Scientist: How does the starting design, a 65-residue minibinder, sit on this carboxymuconolactone decarboxylase-like domain-containing protein from Nitrososphaerota?

Target: MPFVKEGDESNPEISLLYKEIKDELQIDKIPNILKTTSIDPQIAKWFWDGVKIILLRESSIPRILKESIALVVSNANSCEYCTKAHGMLLQLMGFTEEQIIDLKGNFKSFSDKEKAVLNYALKINDSANKIISDDHKILKYFGYDDKQVVEITAVVAAFNWANIIADALGTEIENPDC

Starting design: SKRKEIFELMDQVRKKMRAHIEDGLFDYSKRGKDAVRAVAQVFYFFIVGSDDDVVIDLLRSILAQ

In silico complex, binder last:
């Protein structure tokens, strides 16, 4: 059980939100992270809307890169819930165990373009206030335009939000033995 | 058991998906994009504790494509 009570589905705002999530993901149960804040339906709705825009939407940043950034950030923040979820998904998407280890380490097996994004994600996750124009010049050198950089930055911010929610509110891992 | 079958099918899906990402994180075809979406759906069914038979059927559907 999380450290806080979740919303009751007898509340129409909660039942409508849960139906929207099930319909979009085409699943029969709600991931725990999406229920943990539901005692406040507006906070839960805001988080779900963020998940749709930043993670699920087809955009100029491919889904696999978004999931890779999620793993990198979650590992750096020691969020067990998010690290486990995104690591498992990336393996199912074709990543080897060695690639997952590299995403938690120094990105050894990744291209220079991939490393540039992953190192940018780590830097903003650690100290966003220390970003300078040269950091952006590196990303532009590898062909990332401003819209892509905004999306990458938003992915890092969204997973900090998710990491804090999961850890501070005690979101339980659905399948701990996996 | 059904759990062992799920993990065996997941390993087969992982190997099939590898071809879609072999050229890097950014450059996969429309077929690769469709496969990523299908894999993400199976993952969501699995992580939320859906019936093992549903997860097995979805994994087999991906492998049959």
């Amino acid at each position: 059980m999380p450290f806080v009570k979740e919303g009751d589905e007898s509340n129409p705002e909660i039942s409508l939100l849960y139906k929207e999530i099930k319909d979009e993901l085409q699943i029969d149960k709600i991931p725990n992270i999406l229920k943990t804040t539901s005692i406040d339906p507006q906070i839960a709705k805001w988080f779900w809307d963020g998940v749709k825009i930043i993670l699920l939407r087809e955009s100029s940043i491919p889904r696999i890169l978004k999931e890779s950034i999620a793993l990198v950030v979650s590992n750096a923040n020691s969020c067990e819930y998010c690290t486990k979820a995104h690591g498992m998904l990336l393996q199912l998407m074709g990543f080897t165990e060695e690639q997952i280890i590299d995403l938690k380490g120094n990105f050894k097996s990744f291209s220079d373009k991939e490393k540039a994004v992953l190192n940018y994600a780590l830097k903003i996750n650690d100290s966003a206030n220390k970003i300078i124009s040269d950091d952006h010049k590196i990303l532009k050198y590898f062909g990332y335009d401003d819209k892509q950089v905004v999306e990458i930055t938003a992915v890092v911010a969204a997973f900090n939000w998710a990491n804090i929610i999961a850890d501070a509110l005690g979101t339980e891992i659905e399948n701990p033995d996996c | 058991s059904k759990r062992k079958e799920i993990f065996e099918l997941m390993d087969q899906v992982r190997k099939k998906m590898r071809a879609h990402i072999e050229d890097g994180l950014f450059d996969y075809s429309k077929r690769g994009k469709d496969a990523v979406r299908a894999v993400a759906q199976v993952f969501y069914f699995f992580i939320v504790g859906s019936d093992d038979d549903v997860v097995i059927d979805l994994l087999r559907s991906i492998l049959a494509q």

Colleague: Every structure and binding verdict here is computed from a modelled interface, not measured. The binder's first helix lies along target Q91 to F95, and the following loop reaches target P62, F110 and E114. The second helix runs from target R63 and I64, past M88 and L89, to the loops around K29 and N175. Each trial mutates the best design so far, the parent.

Scientist: What does F7I/G49S do?

Colleague: It is predicted to be harmless, with no gain, so the parent stays. Binder F7 only grazes target C178, leaving isoleucine little to lose. S49 gives up glycine's backbone hydrogen bond to target K29 and just brushes D28.

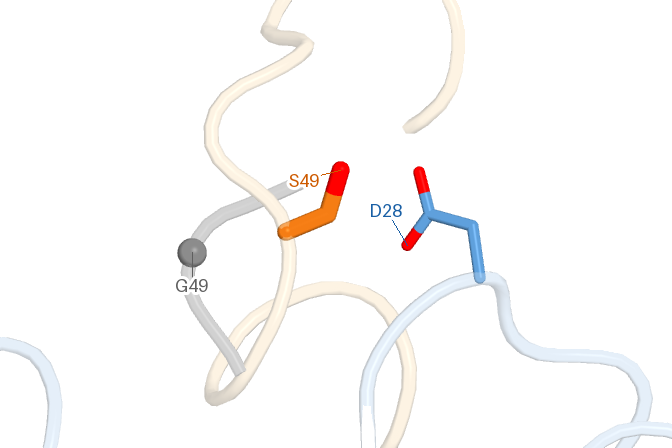
G49S beside target D28, with the old side chain gray, the new one orange and target residues blue. Here and below, any dashes link polar atoms that lie close in one sampled model; the discussion ignores those that don't recur across predictions.

Scientist: And L25P/V48T?

Colleague: The modelled interface is about the same, and neither mutation is kept. Proline lacks an amide hydrogen, and binder position 25 loses its backbone hydrogen bond to target E114, but still rests against F95, F110 and E114. Threonine, shaped much like valine, keeps contact with target K29 and P31.

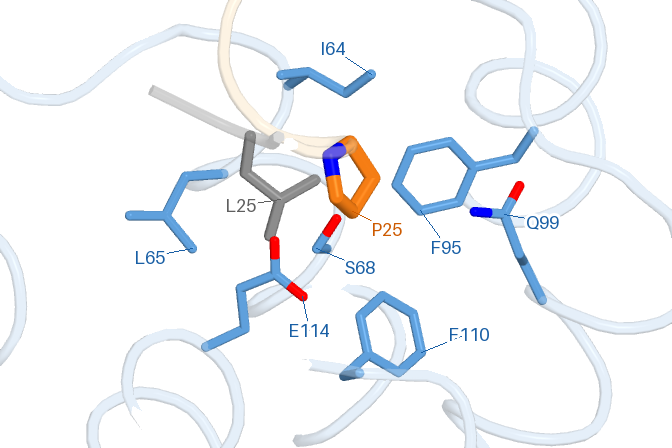
L25P among target residues including F95, F110 and E114.

Scientist: How does R18H/V36W fare?

Colleague: It is less likely to bind, by the model. Histidine keeps the hydrogen bond to the target's G94 backbone but loses the longer arginine's bond to Q99. Tryptophan, despite its size, loses contact with target I64. Either could account for the decline.

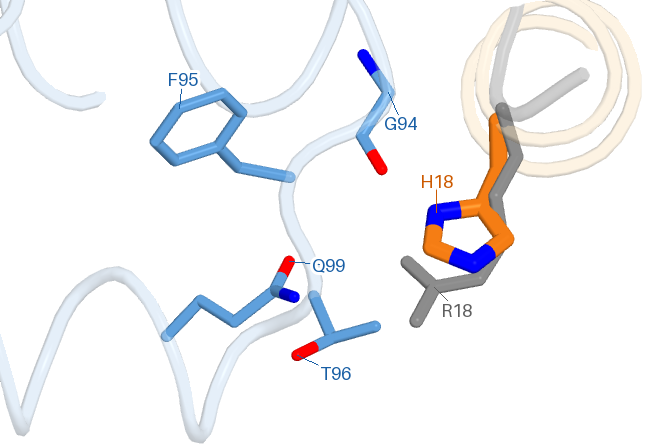
R18H near target G94, F95, T96 and Q99.

Scientist: What about V39M/F46I?

Colleague: The modelled interface deteriorates. Methionine meets target L92 and M93 as valine does, while isoleucine keeps target M88 but loses C178. Binder V13 and I21 also lose contacts, so these hydrophobic swaps may disturb the fit beyond their own positions.

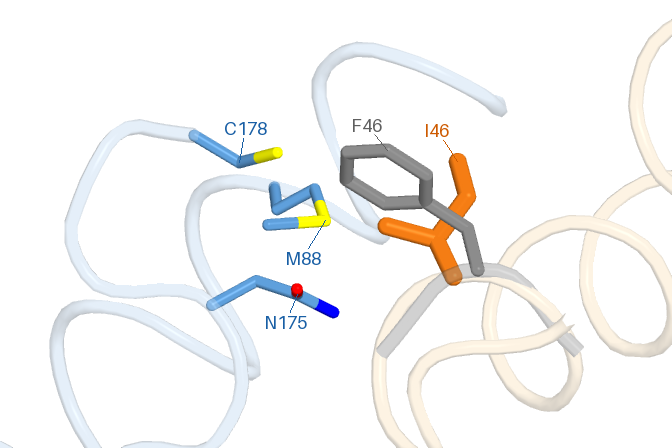
F46I with target M88, N175 and C178.

Scientist: What happens with R14H/V48T?

Colleague: The pair is predicted to be helpful, and this design becomes the parent. Where arginine leans on target Q91, histidine hydrogen-bonds to its backbone, still touching G94. T48 retains valine's contacts, and binder R3 gains a salt bridge to target D177. Histidine's new bond is a plausible cause, though this trial doesn't separate the mutations.

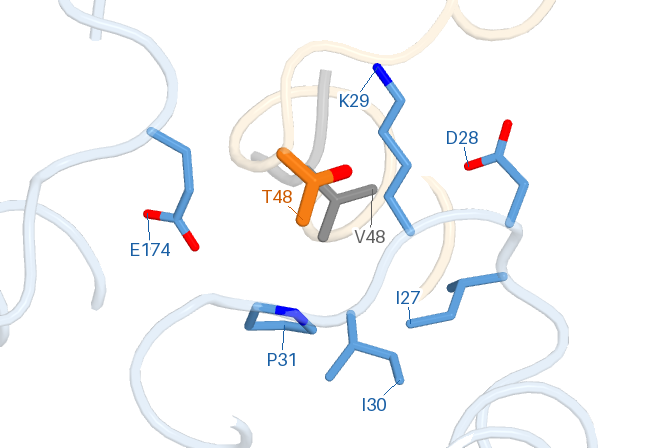
V48T beside target I27 to P31 and E174.

Scientist: From that parent, what does V13A/M17Q do?

Colleague: It is predicted to be severely damaging. In the first helix, alanine no longer reaches target L92. Glutamine still touches target M93, but puts a polar amide against a greasy side chain. Both probably weaken the cover over this hydrophobic patch.

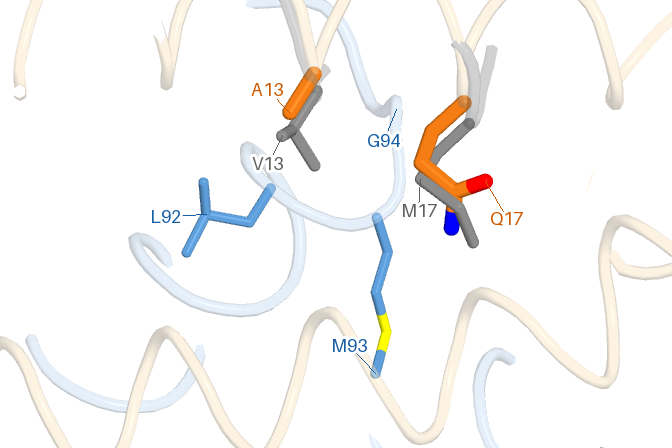
V13A/M17Q facing target L92, M93 and G94.

Scientist: And F26Y/F46I?

Colleague: By the model, binding becomes less likely. In this parent, binder F26 occupies a largely hydrophobic pocket including target I64, L65, F110 and L118. Tyrosine adds a hydrogen bond to target S68 but loses F110 and L118, while I46 loses target M88. The new bond apparently doesn't repay the lost packing.

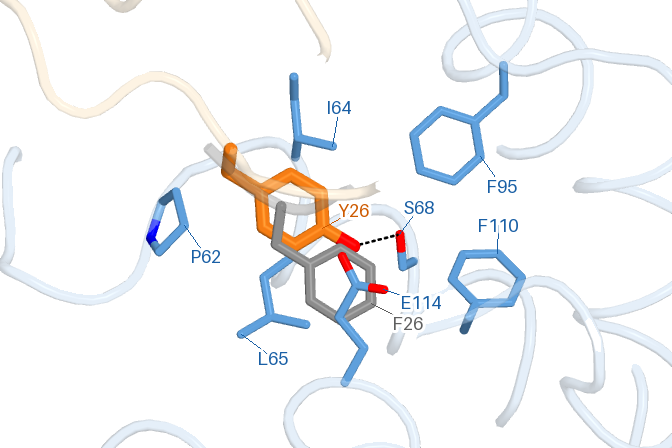
F26Y among target residues including I64, L65, S68 and F110.

Scientist: How does H14E/R18N turn out?

Colleague: The modelled interface deteriorates sharply. Glutamate still hydrogen-bonds to target Q91, and asparagine to the G94 backbone, but arginine's reach to target T96 and Q99 is gone. The pair also makes the binder more negative near target E97, which may add repulsion.

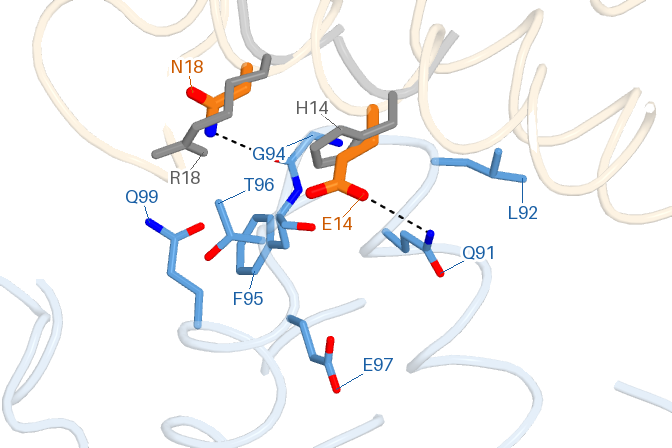
H14E/R18N with target residues including Q91, G94, T96, E97 and Q99.

Scientist: What comes of F45N/G49D?

Colleague: It is predicted to be tolerated, without displacing the parent. Binder F45 lies across target Q26, I27 and D28, whereas asparagine hydrogen-bonds to the Q26 backbone. D49 loses the backbone bond to target K29. This largely polar loop seems to accept a polar partner in place of a ring.

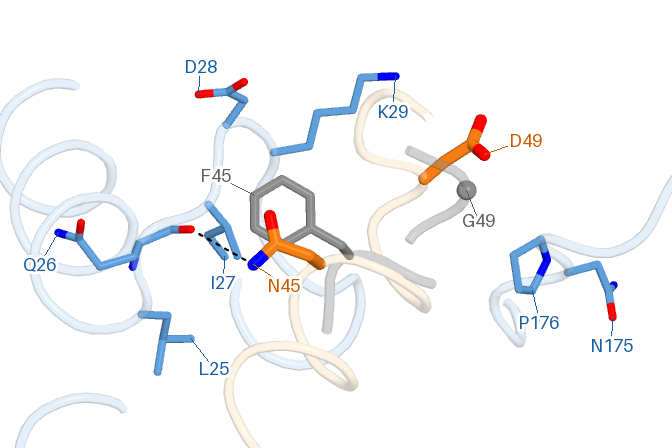
F45N/G49D near target L25 to K29, N175 and P176.

Scientist: And V39F/F46M?

Colleague: That design is far less likely to bind, by the model, and has no reliable placement from which to read contacts. In the parent, V39 touches target L92, and F46 touches target M88 and C178. A bulky ring at 39 might crowd the interface, but that is conjecture.

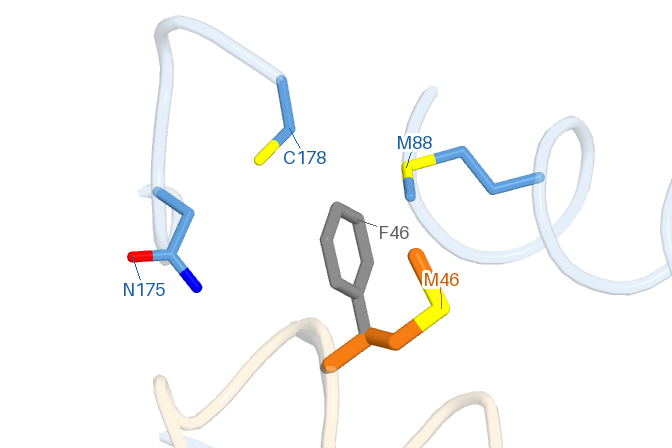
F46M with target M88, N175 and C178.

Scientist: What does G24I/F43D do?

Colleague: It is predicted to be very harmful, and the binder's position becomes uncertain. Binder F43 sits against target A85, M88 and L89, where burying a charged aspartate should be costly. Binder G24 hardly meets the target, though replacing a flexible glycine could strain its loop.

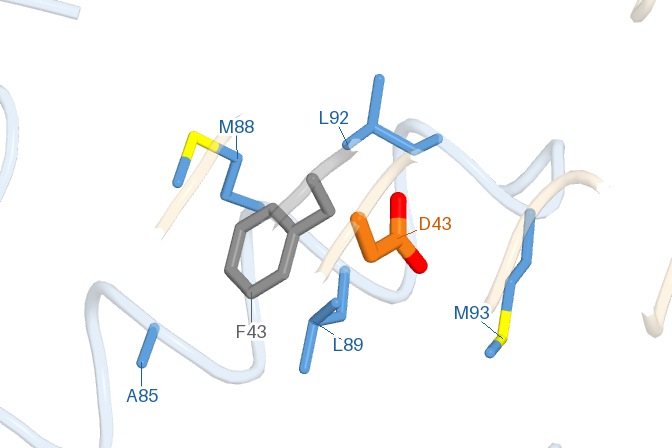
F43D facing target A85, M88, L89, L92 and M93.

Scientist: How about F26L/I47M?

Colleague: Predicted binding is essentially unchanged, so the parent stays. Leucine makes no lasting contact with the pocket that phenylalanine fills. Methionine exchanges target N175 and C178 for Y81 and A85, and binder K33 gains a salt bridge to target E58. Gains may offset losses, or the pocket may matter less than it appears to.

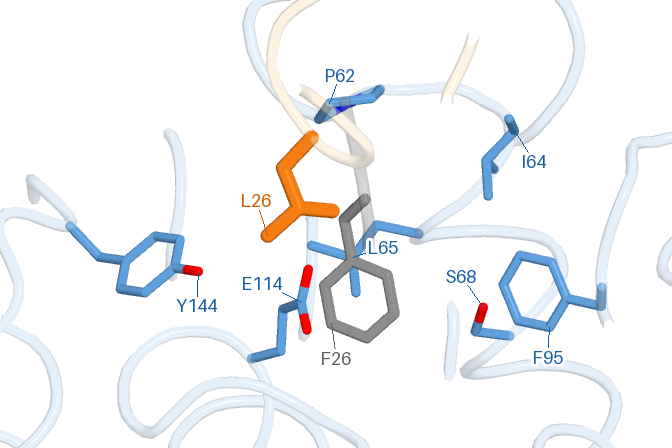
F26L near target residues including I64, L65, F95 and E114.

Scientist: What is the outcome of R18L/S50T?

Colleague: The modelled interface deteriorates badly, leaving no dependable arrangement to inspect. Leucine cannot make arginine's side-chain hydrogen bonds to target G94 and Q99, whereas threonine retains a hydroxyl like the one serine offers target D28. That makes R18L the likelier culprit, on chemistry alone.

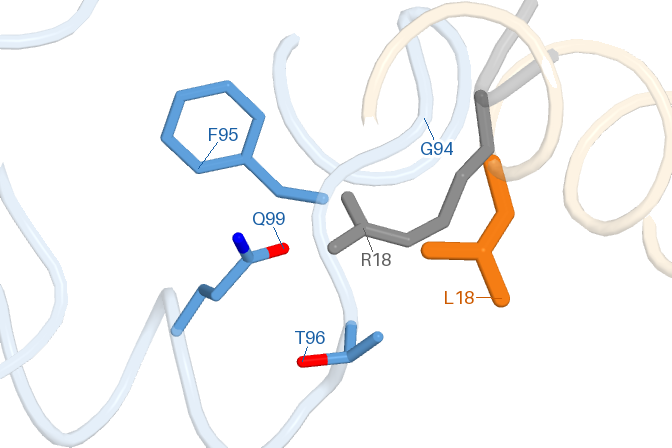
R18L beside target G94, F95, T96 and Q99.

Scientist: And L25P/Q41R?

Colleague: The modelled interface improves, and both mutations join R14H/V48T in the new parent. Proline keeps target F95, F110 and E114, while losing Q99 and the backbone bond to E114. R41 preserves the hydrogen bond to the target's Q26 backbone and adds packing there. Binder Y28 gains backbone partners in target R63 and I64, although binder R18 loses its bond to target G94. Proline may settle the loop favorably, but it brings no gain in the earlier L25P/V48T trial, so R41 or the combination may matter.

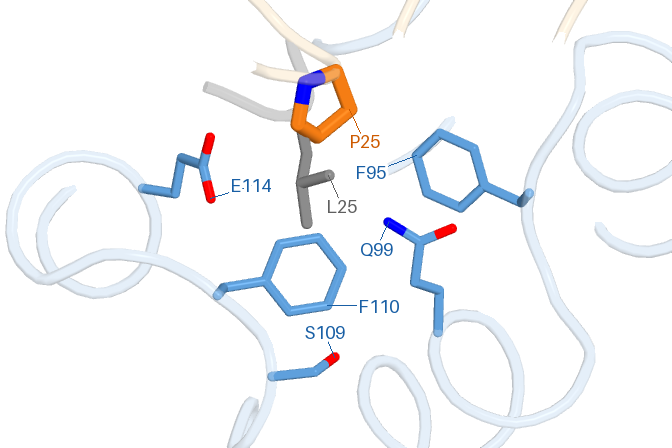
L25P with target F95, Q99, S109, F110 and E114.

Scientist: What does H14R/Y28H do to this parent?

Colleague: It is predicted to be harmful. Restoring arginine removes the hydrogen bond to the target's Q91 backbone. H28 still touches target P62, but loses tyrosine's packing against I64 and its bonds to the R63 and I64 backbone. Losing either anchor could explain the result.

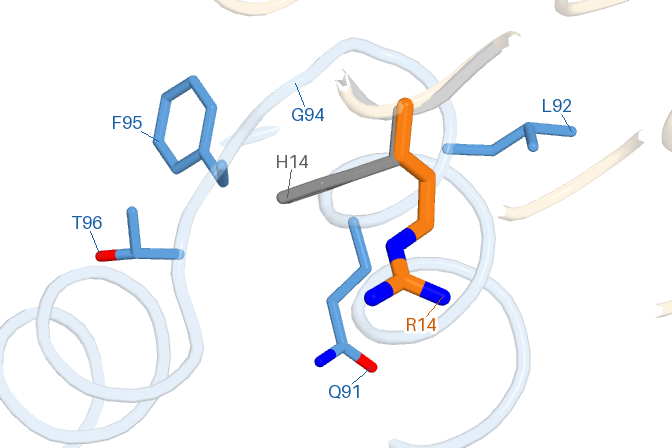
H14R near target Q91, L92 and G94 to T96.

Scientist: What about F46L/G49N?

Colleague: The design is less likely to bind, by the model. Binder position 46 trades target P176 for M88 and a backbone bond to N175, while N49 keeps the bond to target K29 and also touches N175. Those local contacts don't explain the decline, though farther away binder Y28 loses its hold on target P62 and R63.

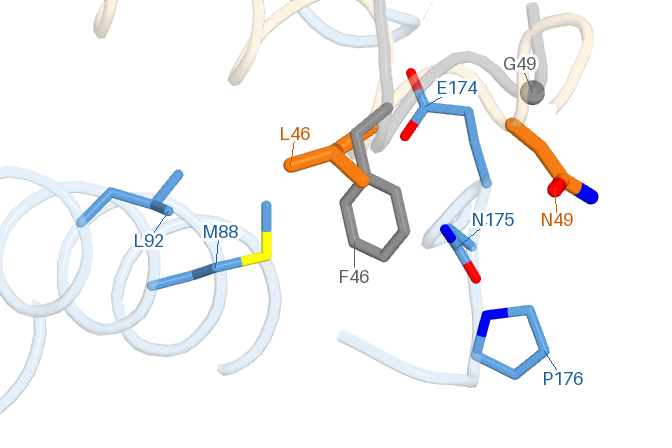
F46L/G49N with target M88, L92 and E174 to P176.

Scientist: How does H14Y/Y28F fare?

Colleague: It is predicted to be strongly damaging. Y14 lies against target G94, F95 and T96 without histidine's bond to Q91. F28 still touches target I64 but, lacking a hydroxyl, loses the bonds to the R63 and I64 backbone. Aromatic packing seems a poor substitute for these polar links.

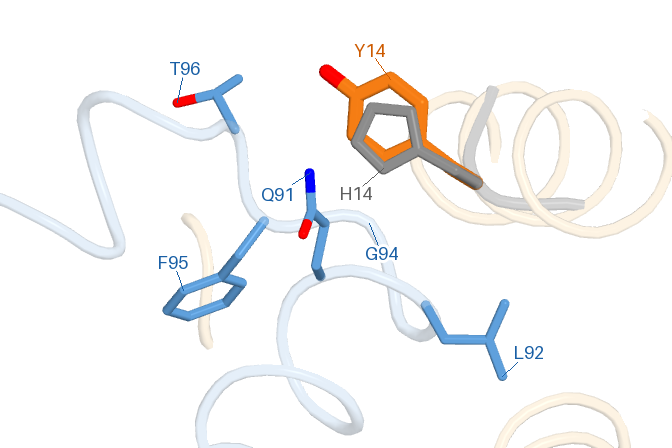
H14Y beside target Q91, L92 and G94 to T96.

Scientist: And H14F/F26W?

Colleague: Binding becomes much less likely, by the model. F14 touches target G94 and T96, but its ring cannot hydrogen-bond to Q91. Tryptophan keeps the pocket contacts and adds a bond to target S68. The missing histidine bond is again a suspect, though tryptophan's bulk may contribute.

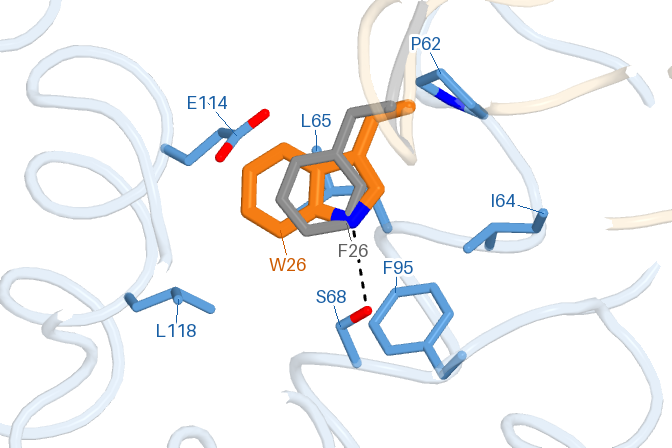
F26W among target residues including I64, L65, S68, E114 and L118.

Scientist: Which design is best overall?

Colleague: The one carrying R14H/L25P/Q41R/V48T, whose modelled interface is confidently placed and much improved over the start.

Final design: SKRKEIFELMDQVHKKMRAHIEDGPFDYSKRGKDAVRAVARVFYFFITGSDDDVVIDLLRSILAQ

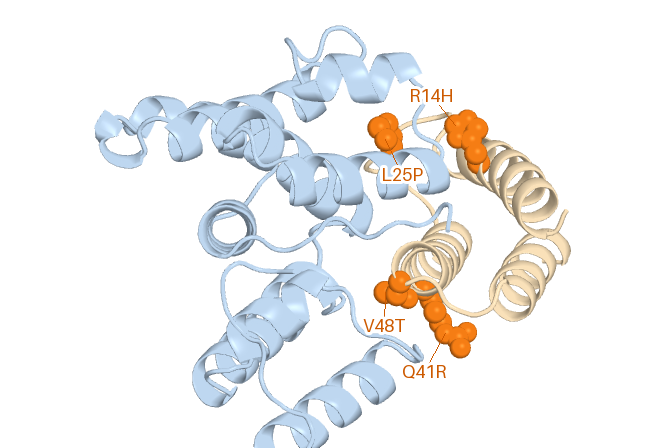
The final complex, with the target pale blue, the binder pale orange and the side chains that differ from the start as orange spheres.

Scientist: So what does this target want from a binder?

Colleague: The predictions favor a hydrophobic center, with binder M10, V13, M17, V36, V39 and F43 covering the target helix from A85 to M93. Around it, they favor side chains that hydrogen-bond to target backbone: histidine at 14 for Q91, tyrosine at 28 for R63 and I64, and arginine at 41 for Q26. They also favor keeping binder R18 and F46, since every pair replacing either fares worse. In the binder's loop, proline suits 25 and phenylalanine suits 26, although leucine at 26 is tolerated alongside I47M. Binder positions 45, 48 and 49 can accept some polar residues.

Because the mutations come in pairs, individual preferences remain inferences. With that limit, the predictions favor avoiding charge, polarity or large size changes in the hydrophobic center, shorter side chains at 18, and replacements at 14 or 28 that give up hydrogen bonds to the target's backbone.